Designing a nanobody against a PTS EIIB type-3 domain-containing protein from Chloroflexota

Target sequence: MRVLIVCSWGMSTSLLVDSMLAAAQERGCELSVEALSAGEYAERVDACDIVLIAPQIRHLRKSIEKLAASAGKPVALIEPFHYATMNGQAVLEQVLSLLPSEGKTAT

Starting nanobody, numbered sequentially rather than by an antibody scheme: EVQLVESGGGLVQPGGSLRLSCVGSGRGFDDYFVGWYRQAPGQEPEFLARIADDGELFYADSVKGRFTISRDLAKSTVYLQMDYLKPEDTAVYYCNAINVPLASEAWGQGTQVTVSS

Structure prediction before any mutation:
Amino acid sequence: MRVLIVCSWGMSTSLLVDSMLAAAQERGCELSVEALSAGEYAERVDACDIVLIAPQIRHLRKSIEKLAASAGKPVALIEPFHYATMNGQAVLEQVLSLLPSEGKTAT
Amino acid sequence: EVQLVESGGGLVQPGGSLRLSCVGSGRGFDDYFVGWYRQAPGQEPEFLARIADDGELFYADSVKGRFTISRDLAKSTVYLQMDYLKPEDTAVYYCNAINVPLASEAWGQGTQVTVSS
Repeated sequence: MRVLIVCSWGMSTSLLVDSMLAAAQERGCELSVEALSAGEYAERVDACDIVLIAPQIRHLRKSIEKLAASAGKPVALIEPFHYATMNGQAVLEQVLSLLPSEGKTAT
Repeated sequence: EVQLVESGGGLVQPGGSLRLSCVGSGRGFDDYFVGWYRQAPGQEPEFLARIADDGELFYADSVKGRFTISRDLAKSTVYLQMDYLKPEDTAVYYCNAINVPLASEAWGQGTQVTVSS
């Protein structure tokens, strides 16, 4: 499962990404996460399974969502609280809720 | 392909005003989302304001009520009107233009704003 995080210039997401990867490992879920700027996003969107929008770049949300829809990719804004607290488990739960087969695991 | 030139920075007293200009050139500039960021030494870059291609406006809470973004399509120019300036507004101010579907993003070279008594 490949996740793109679209984020703002100069923003570090490495702690959140590390937390998401740890949560995925605990679940036995294969996960890759790439963080990139909105200017790089269009070139990578076809190669991902889901798009996440960092809260700091919500002023571009409409344009990011429109391109994701055209590419047939689910998209969500990362909950600001989960981003601020680097809660990779909660963000992974957002991802899984949007993916029909991955997010619908019984129990 | 899009190029941006900022101007209008300078030294101003606390409580003063400045208007920054961002002149865009290149194909399709009117369809870009255009905004302003600033960065002070030793600090992370800060988003300030953006105007969408359809005219929707966005402001950071830190500047809402003091800063106003506007666009003159005939002049291919975006303005940042800054009122009631404070010493903490001292930074290099950058214009940014982005067209997400085209993977096209441009930054200006920056203009220094210094607020000092």

All structures and binding effects described here are computed predictions, not measurements.

1. What does R50L do in the nanobody's CDR2? Predicted binding is sharply reduced. In the starting design, our first baseline, R50 hydrogen-bonds to target H59 and lies against both H59 and L60. With leucine, the model cannot place the nanobody reliably, perhaps because the shorter, nonpolar side chain cannot supply that bond.

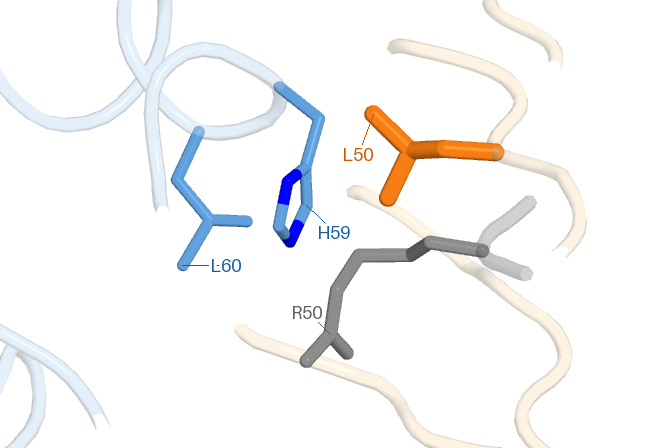
R50L beside target H59 and L60, with the old side chain in gray, the new one in orange and target residues in blue. The close-ups each come from a single predicted structure, whose polar contacts are dashed; the text goes by what most predictions agree on, which may be fewer bonds.

2. How does F33L/F58L fare? This candidate underperforms badly in silico. In the baseline, F33 in CDR1 touches target L60 and S63, while F58 in CDR2 rests against target H59. Replacing both rings leaves no dependable complex, and this result alone cannot say which mutation is responsible.

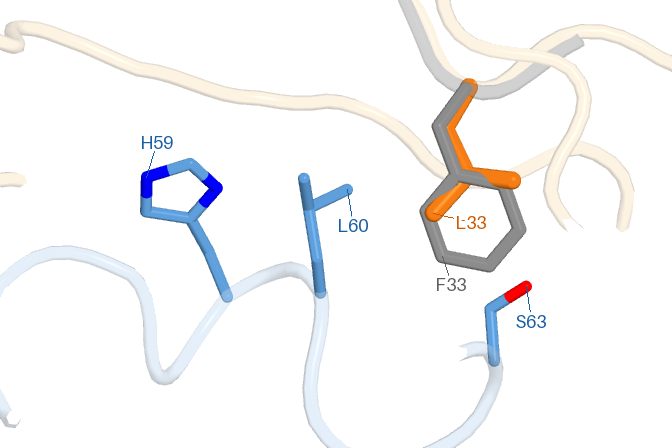
F33L overlaid on the baseline pose, with target H59, L60 and S63.

3. What about two asparagines in CDR3, P101N/A103N? Predicted affinity is much lower. Binder P101 only grazes target A42, S63 and L67, and binder A103 sits against target E43. The candidate has no trustworthy pose. Losing proline may loosen the loop, or asparagine may fit poorly where alanine meets the target helix.

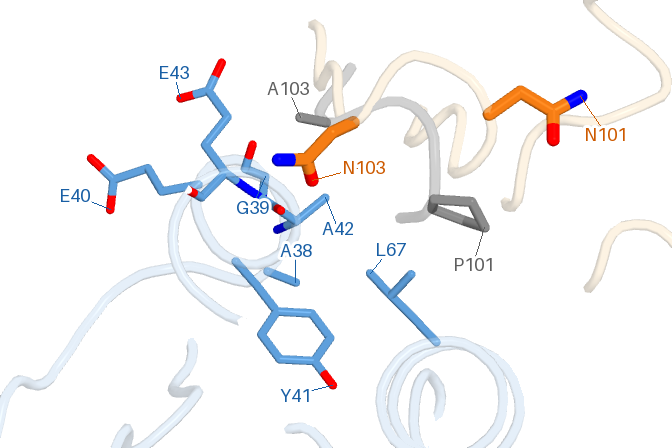
P101N/A103N overlaid on the baseline pose, with target A38 through E43 and L67.

4. What happens with F33L alone? Predicted binding is improved, and this becomes the baseline. Leucine keeps the hydrophobic contact with target L60 and gives up S63. Elsewhere, binder Y37 gains a hydrogen bond to target S8 and binder I98 reaches target G39, so the smaller side chain may let the nanobody settle more snugly. This casts suspicion on F58L in candidate 2.

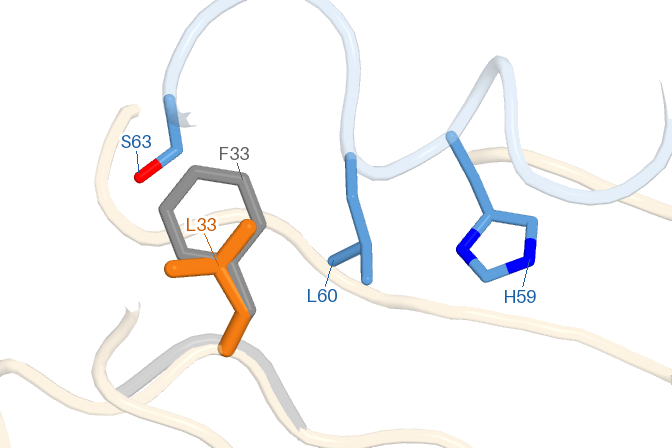
F33L with target H59, L60 and S63.

5. How does A103Q compare with the baseline? It underperforms by a wide margin in silico. Alanine presents just a methyl group to target E43, and with glutamine the binding arrangement becomes uncertain. A plausible reading is that a longer, polar side chain is hard to accommodate against this helix.

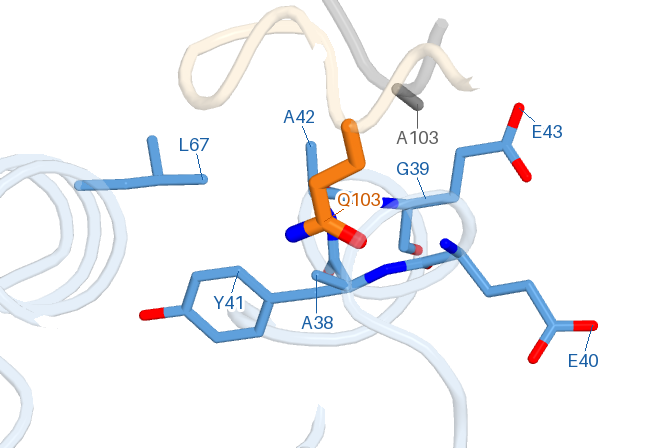
A103Q overlaid on the baseline pose, with target A38 through E43 and L67.

6. What follows from I98V/V100M in CDR3? Predicted affinity is higher, and both mutations join the baseline. Binder V98 still meets target A38 and L60 but releases G39. Binder M100 keeps valine's contacts with target Y41, S63 and I64 and extends to A38 and L67, suggesting that a long, flexible side chain suits this largely hydrophobic patch between helices. Binder Y37 and Q39 also gain contact with target W9, and binder A103 with target A42. Neither mutation can take the credit alone.

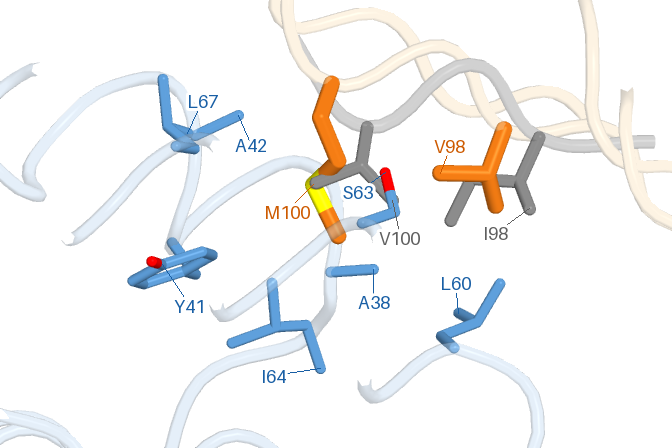
I98V/V100M with target A38, Y41, A42, L60, S63, I64 and L67.

7. What is the effect of R50Y? Predicted binding is greatly reduced. Tyrosine can form hydrogen bonds, yet no convincing pose emerges when it replaces the arginine beside target H59 and L60. With leucine also underperforming here, the site may depend on arginine's reach, charge or flat guanidinium group.

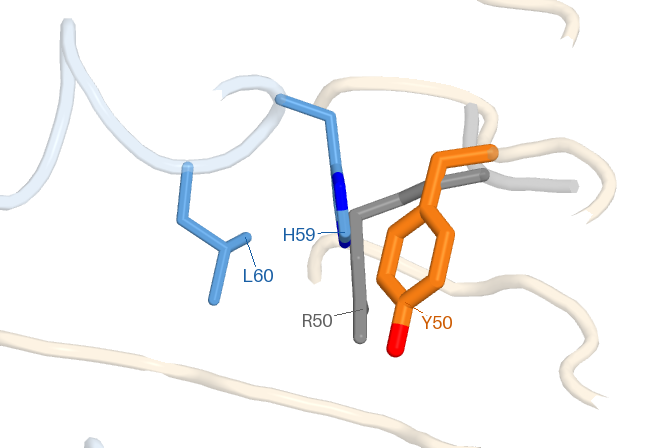
R50Y with target H59 and L60.

8. Where does F58V/A103L land? Far below the baseline in predicted affinity. Valine removes the ring that lies against target H59, and leucine adds bulk next to target A42. Both positions are already suspect, but the modelled complex is too uncertain to separate their effects.

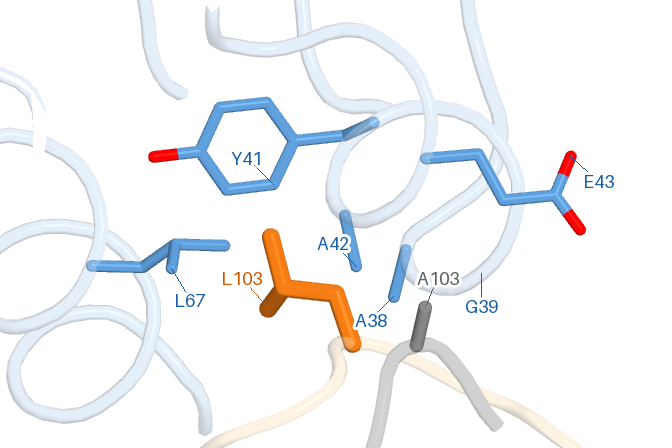
A103L overlaid on the baseline pose, with target A38, G39, Y41, A42, E43 and L67.

9. How does the interface respond to E56Q/F58R? The candidate underperforms heavily in silico and has no reliable placement. Binder E56 forms a salt bridge with target K62, which neutral glutamine cannot reproduce, and arginine replaces the ring beside target H59. Both mutations make CDR2 more positive, probably a poor match for a target surface bearing R58 and K62.

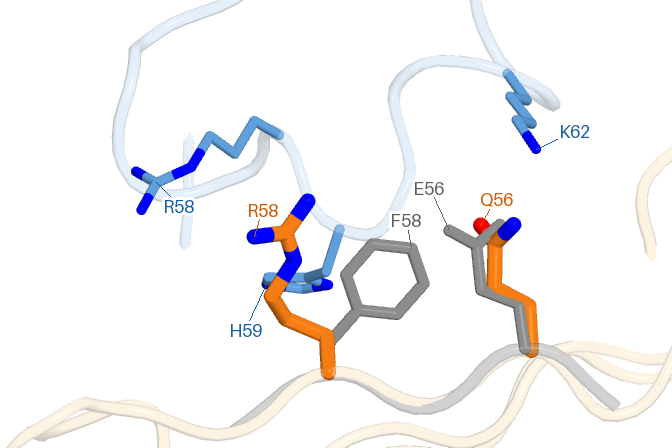
E56Q/F58R overlaid on the baseline pose, with target R58, H59 and K62.

10. What comes of V98L/A103R? Predicted affinity is much lower. Binder R103 keeps target A42 and forms a salt bridge with target D46, while binder D54 forms another with target K62. However, binder L98 holds only target L60, losing A38. Also gone are binder Y37's hydrogen bond to target S8, binder E105's to the target G39 backbone, and binder Q39's contact with target W9. The new charge pairs apparently cannot repay the disturbed fit.

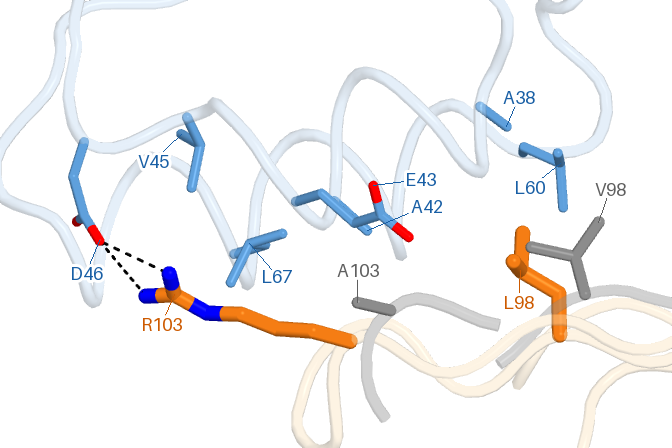
V98L/A103R with target A38, A42, E43, V45, D46, L60 and L67.

11. And V98I/A103T at the same positions? Predicted binding is strongly reduced. Isoleucine regains target G39, threonine meets target E43 instead of A42, and binder M100 adds target L60. Meanwhile, binder Y37 loses target W9, and binder E105 loses its bond to the target G39 backbone. Earlier baselines accommodate isoleucine, so the branched threonine seems the likelier cause, though it is not tested alone.

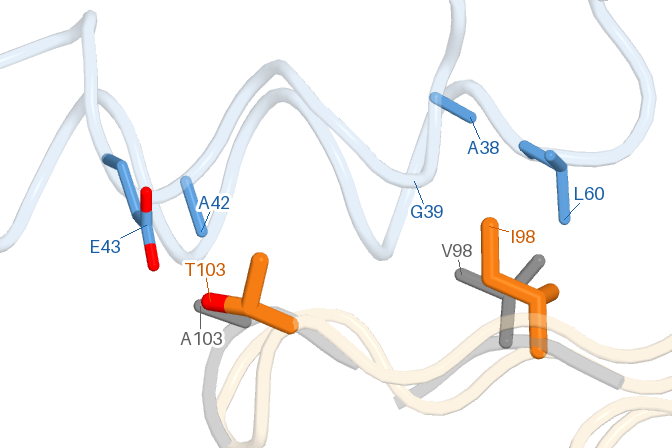
V98I/A103T with target A38, G39, A42, E43 and L60.

12. How does F58R/V98A perform? It underperforms severely in silico. The baseline uses F58 against target H59 and V98 against target A38 and L60. The candidate gives up hydrophobic surface at both sites, and either loss could explain why the model finds no clear way to dock it.

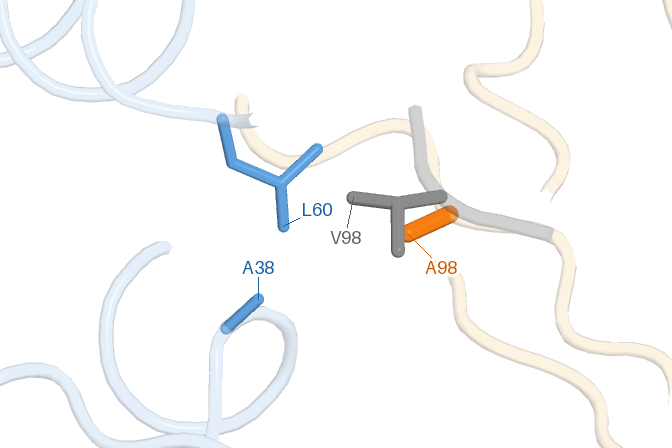
V98A overlaid on the baseline pose, with target A38 and L60.

13. What does R50K/M100D change? Predicted affinity is far lower, with no credible pose. Lysine retains the positive charge near target H59 and L60 but lacks arginine's hydrogen-bonding geometry. Aspartate puts a short, charged group where methionine spans target A38, Y41, S63, I64 and L67. Burying that charge is probably costly, although either mutation may contribute.

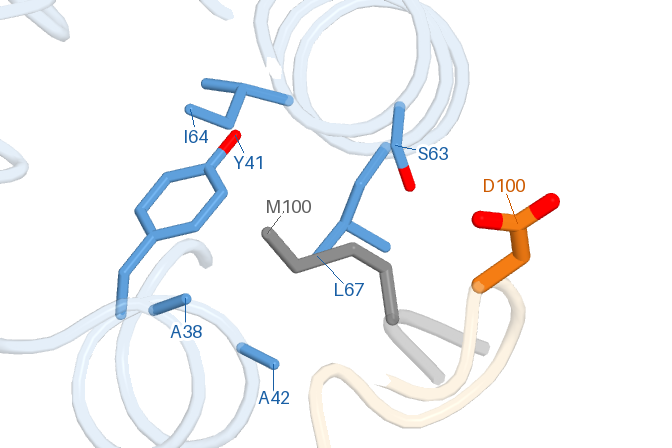
M100D overlaid on the baseline pose, with target A38, Y41, A42, S63, I64 and L67.

14. What happens with P101A? Predicted binding is essentially unchanged, and the baseline keeps its proline. Neither residue makes a lasting contact with the target. Proline's rigidity thus seems dispensable here, which makes A103N the stronger suspect in candidate 3 without clearing P101N.

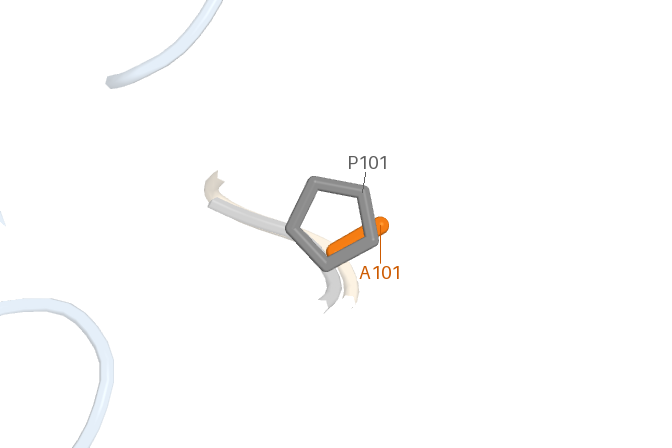
P101A, with no target residue close enough to be drawn.

15. What does V98A do by itself? Predicted binding is sharply reduced, and the nanobody's position becomes uncertain. Valine's branches bridge target A38 and L60, and alanine is probably too short to fill that space. This mutation alone could account for the result of candidate 12.

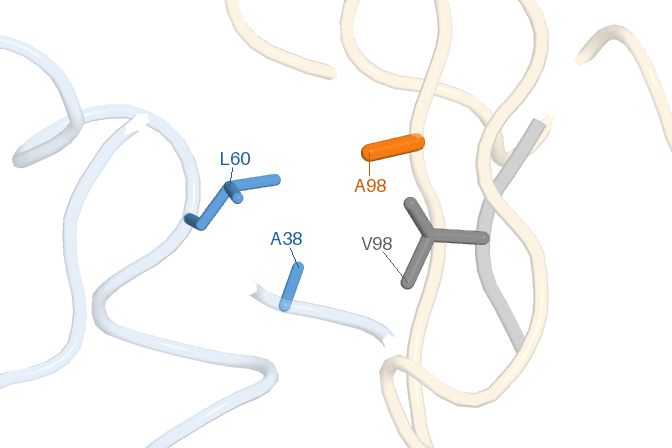
V98A with target A38 and L60.

16. How does R50D/F58Y turn out? It falls far short of the baseline in silico. Both original residues contact target H59, and no dependable complex is predicted without them. Tyrosine only adds a hydroxyl, whereas aspartate shortens the side chain and reverses its charge. Given the other replacements of binder R50, aspartate is the more likely problem.

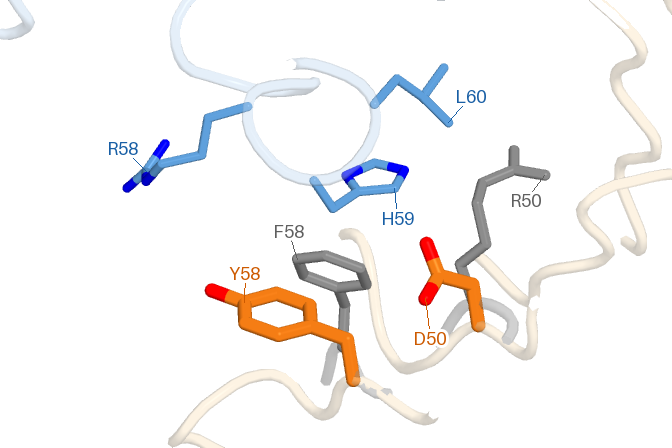
R50D/F58Y with target R58, H59 and L60.

17. What about G28N/D54E? This candidate outperforms the baseline in silico and replaces it. Binder position 28 in CDR1 has no persistent target contact before or after. In CDR2, D54 only brushes target K62, and E54 brushes K62 and K66. The clearer change is at neighbouring binder D53, which now rests against target K62 and S63 and hydrogen-bonds to the S63 backbone. The loop may have shifted, but the mutated residues' own contacts do not explain the gain or show which one matters.

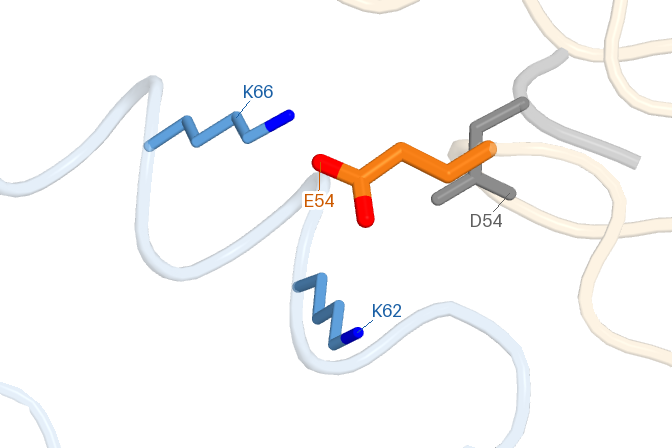
D54E with target K62 and K66.

18. How does D53E/F58T compare? Predicted affinity is much lower, and the pose is unresolved. Besides its contacts with target K62 and S63, binder D53 makes a salt bridge with target K66. Glutamate keeps the charge, but its extra length may upset that geometry. Threonine also removes the ring beside target H59, so the cause remains ambiguous.

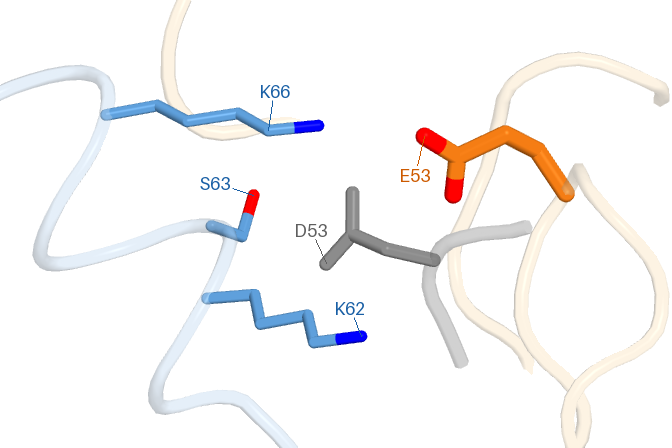
D53E overlaid on the baseline pose, with target K62, S63 and K66.

19. What results from L33D/V98I? Predicted binding is greatly reduced. Binder I98 meets target A38 and L60 just as valine does, while binder D33 stays against target L60 and gains a hydrogen bond to target S63. Yet binder D53 loses its close fit against target K62 and S63, including the backbone bond. The new aspartate may repel binder D53 or sit poorly beside the target's leucine, though V98I could contribute.

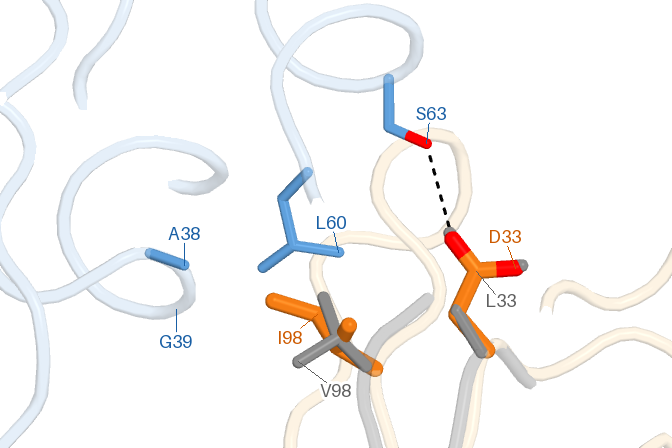
L33D/V98I with target A38, G39, L60 and S63.

The best design overall is candidate 17, which carries G28N/F33L/D54E/I98V/V100M. Its predicted binding is greatly improved over the start, and its interface is modelled with confidence.

Final sequence: EVQLVESGGGLVQPGGSLRLSCVGSGRNFDDYLVGWYRQAPGQEPEFLARIADEGELFYADSVKGRFTISRDLAKSTVYLQMDYLKPEDTAVYYCNAVNMPLASEAWGQGTQVTVSS

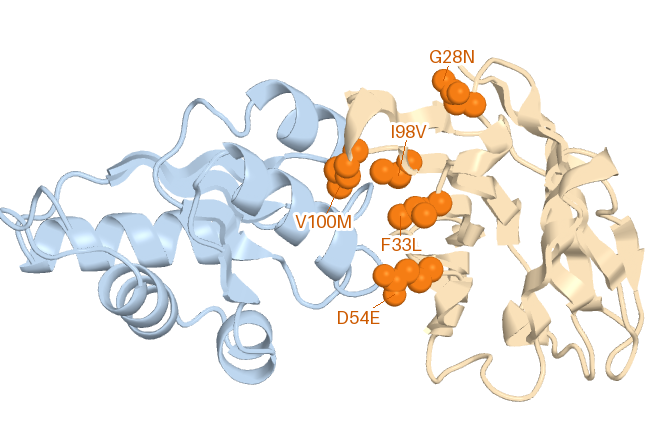
The final complex, with the target in pale blue, the binder in pale orange and side chains that differ from the start as orange spheres.

So what does this target want from a binder? The predictions favor well-sized hydrophobic side chains around target A38, L60 and the adjoining helices: leucine at binder position 33, valine at 98 and methionine at 100, the last two adopted together. At target H59, they favor binder R50 flanked by the rings of F47 and F58. Every candidate that replaces F58 underperforms, although each also carries another mutation.

Near target K62 and K66, the predictions favor an acidic CDR2, with D53 and E56 forming salt bridges and E54 at the margin. Binder framework residues Y37, Q39, P45, Y94 and W107 surround target W9, and binder E105 hydrogen-bonds to target S37 and the G39 backbone. Alternatives at those framework positions and at E105 are untested.

On the binder, the predictions argue against replacing R50, trimming position 98 to alanine or enlarging A103. With less certainty, because the evidence comes from paired mutations, they also discourage making CDR2 more positive or placing aspartate at the hydrophobic positions 33 and 100.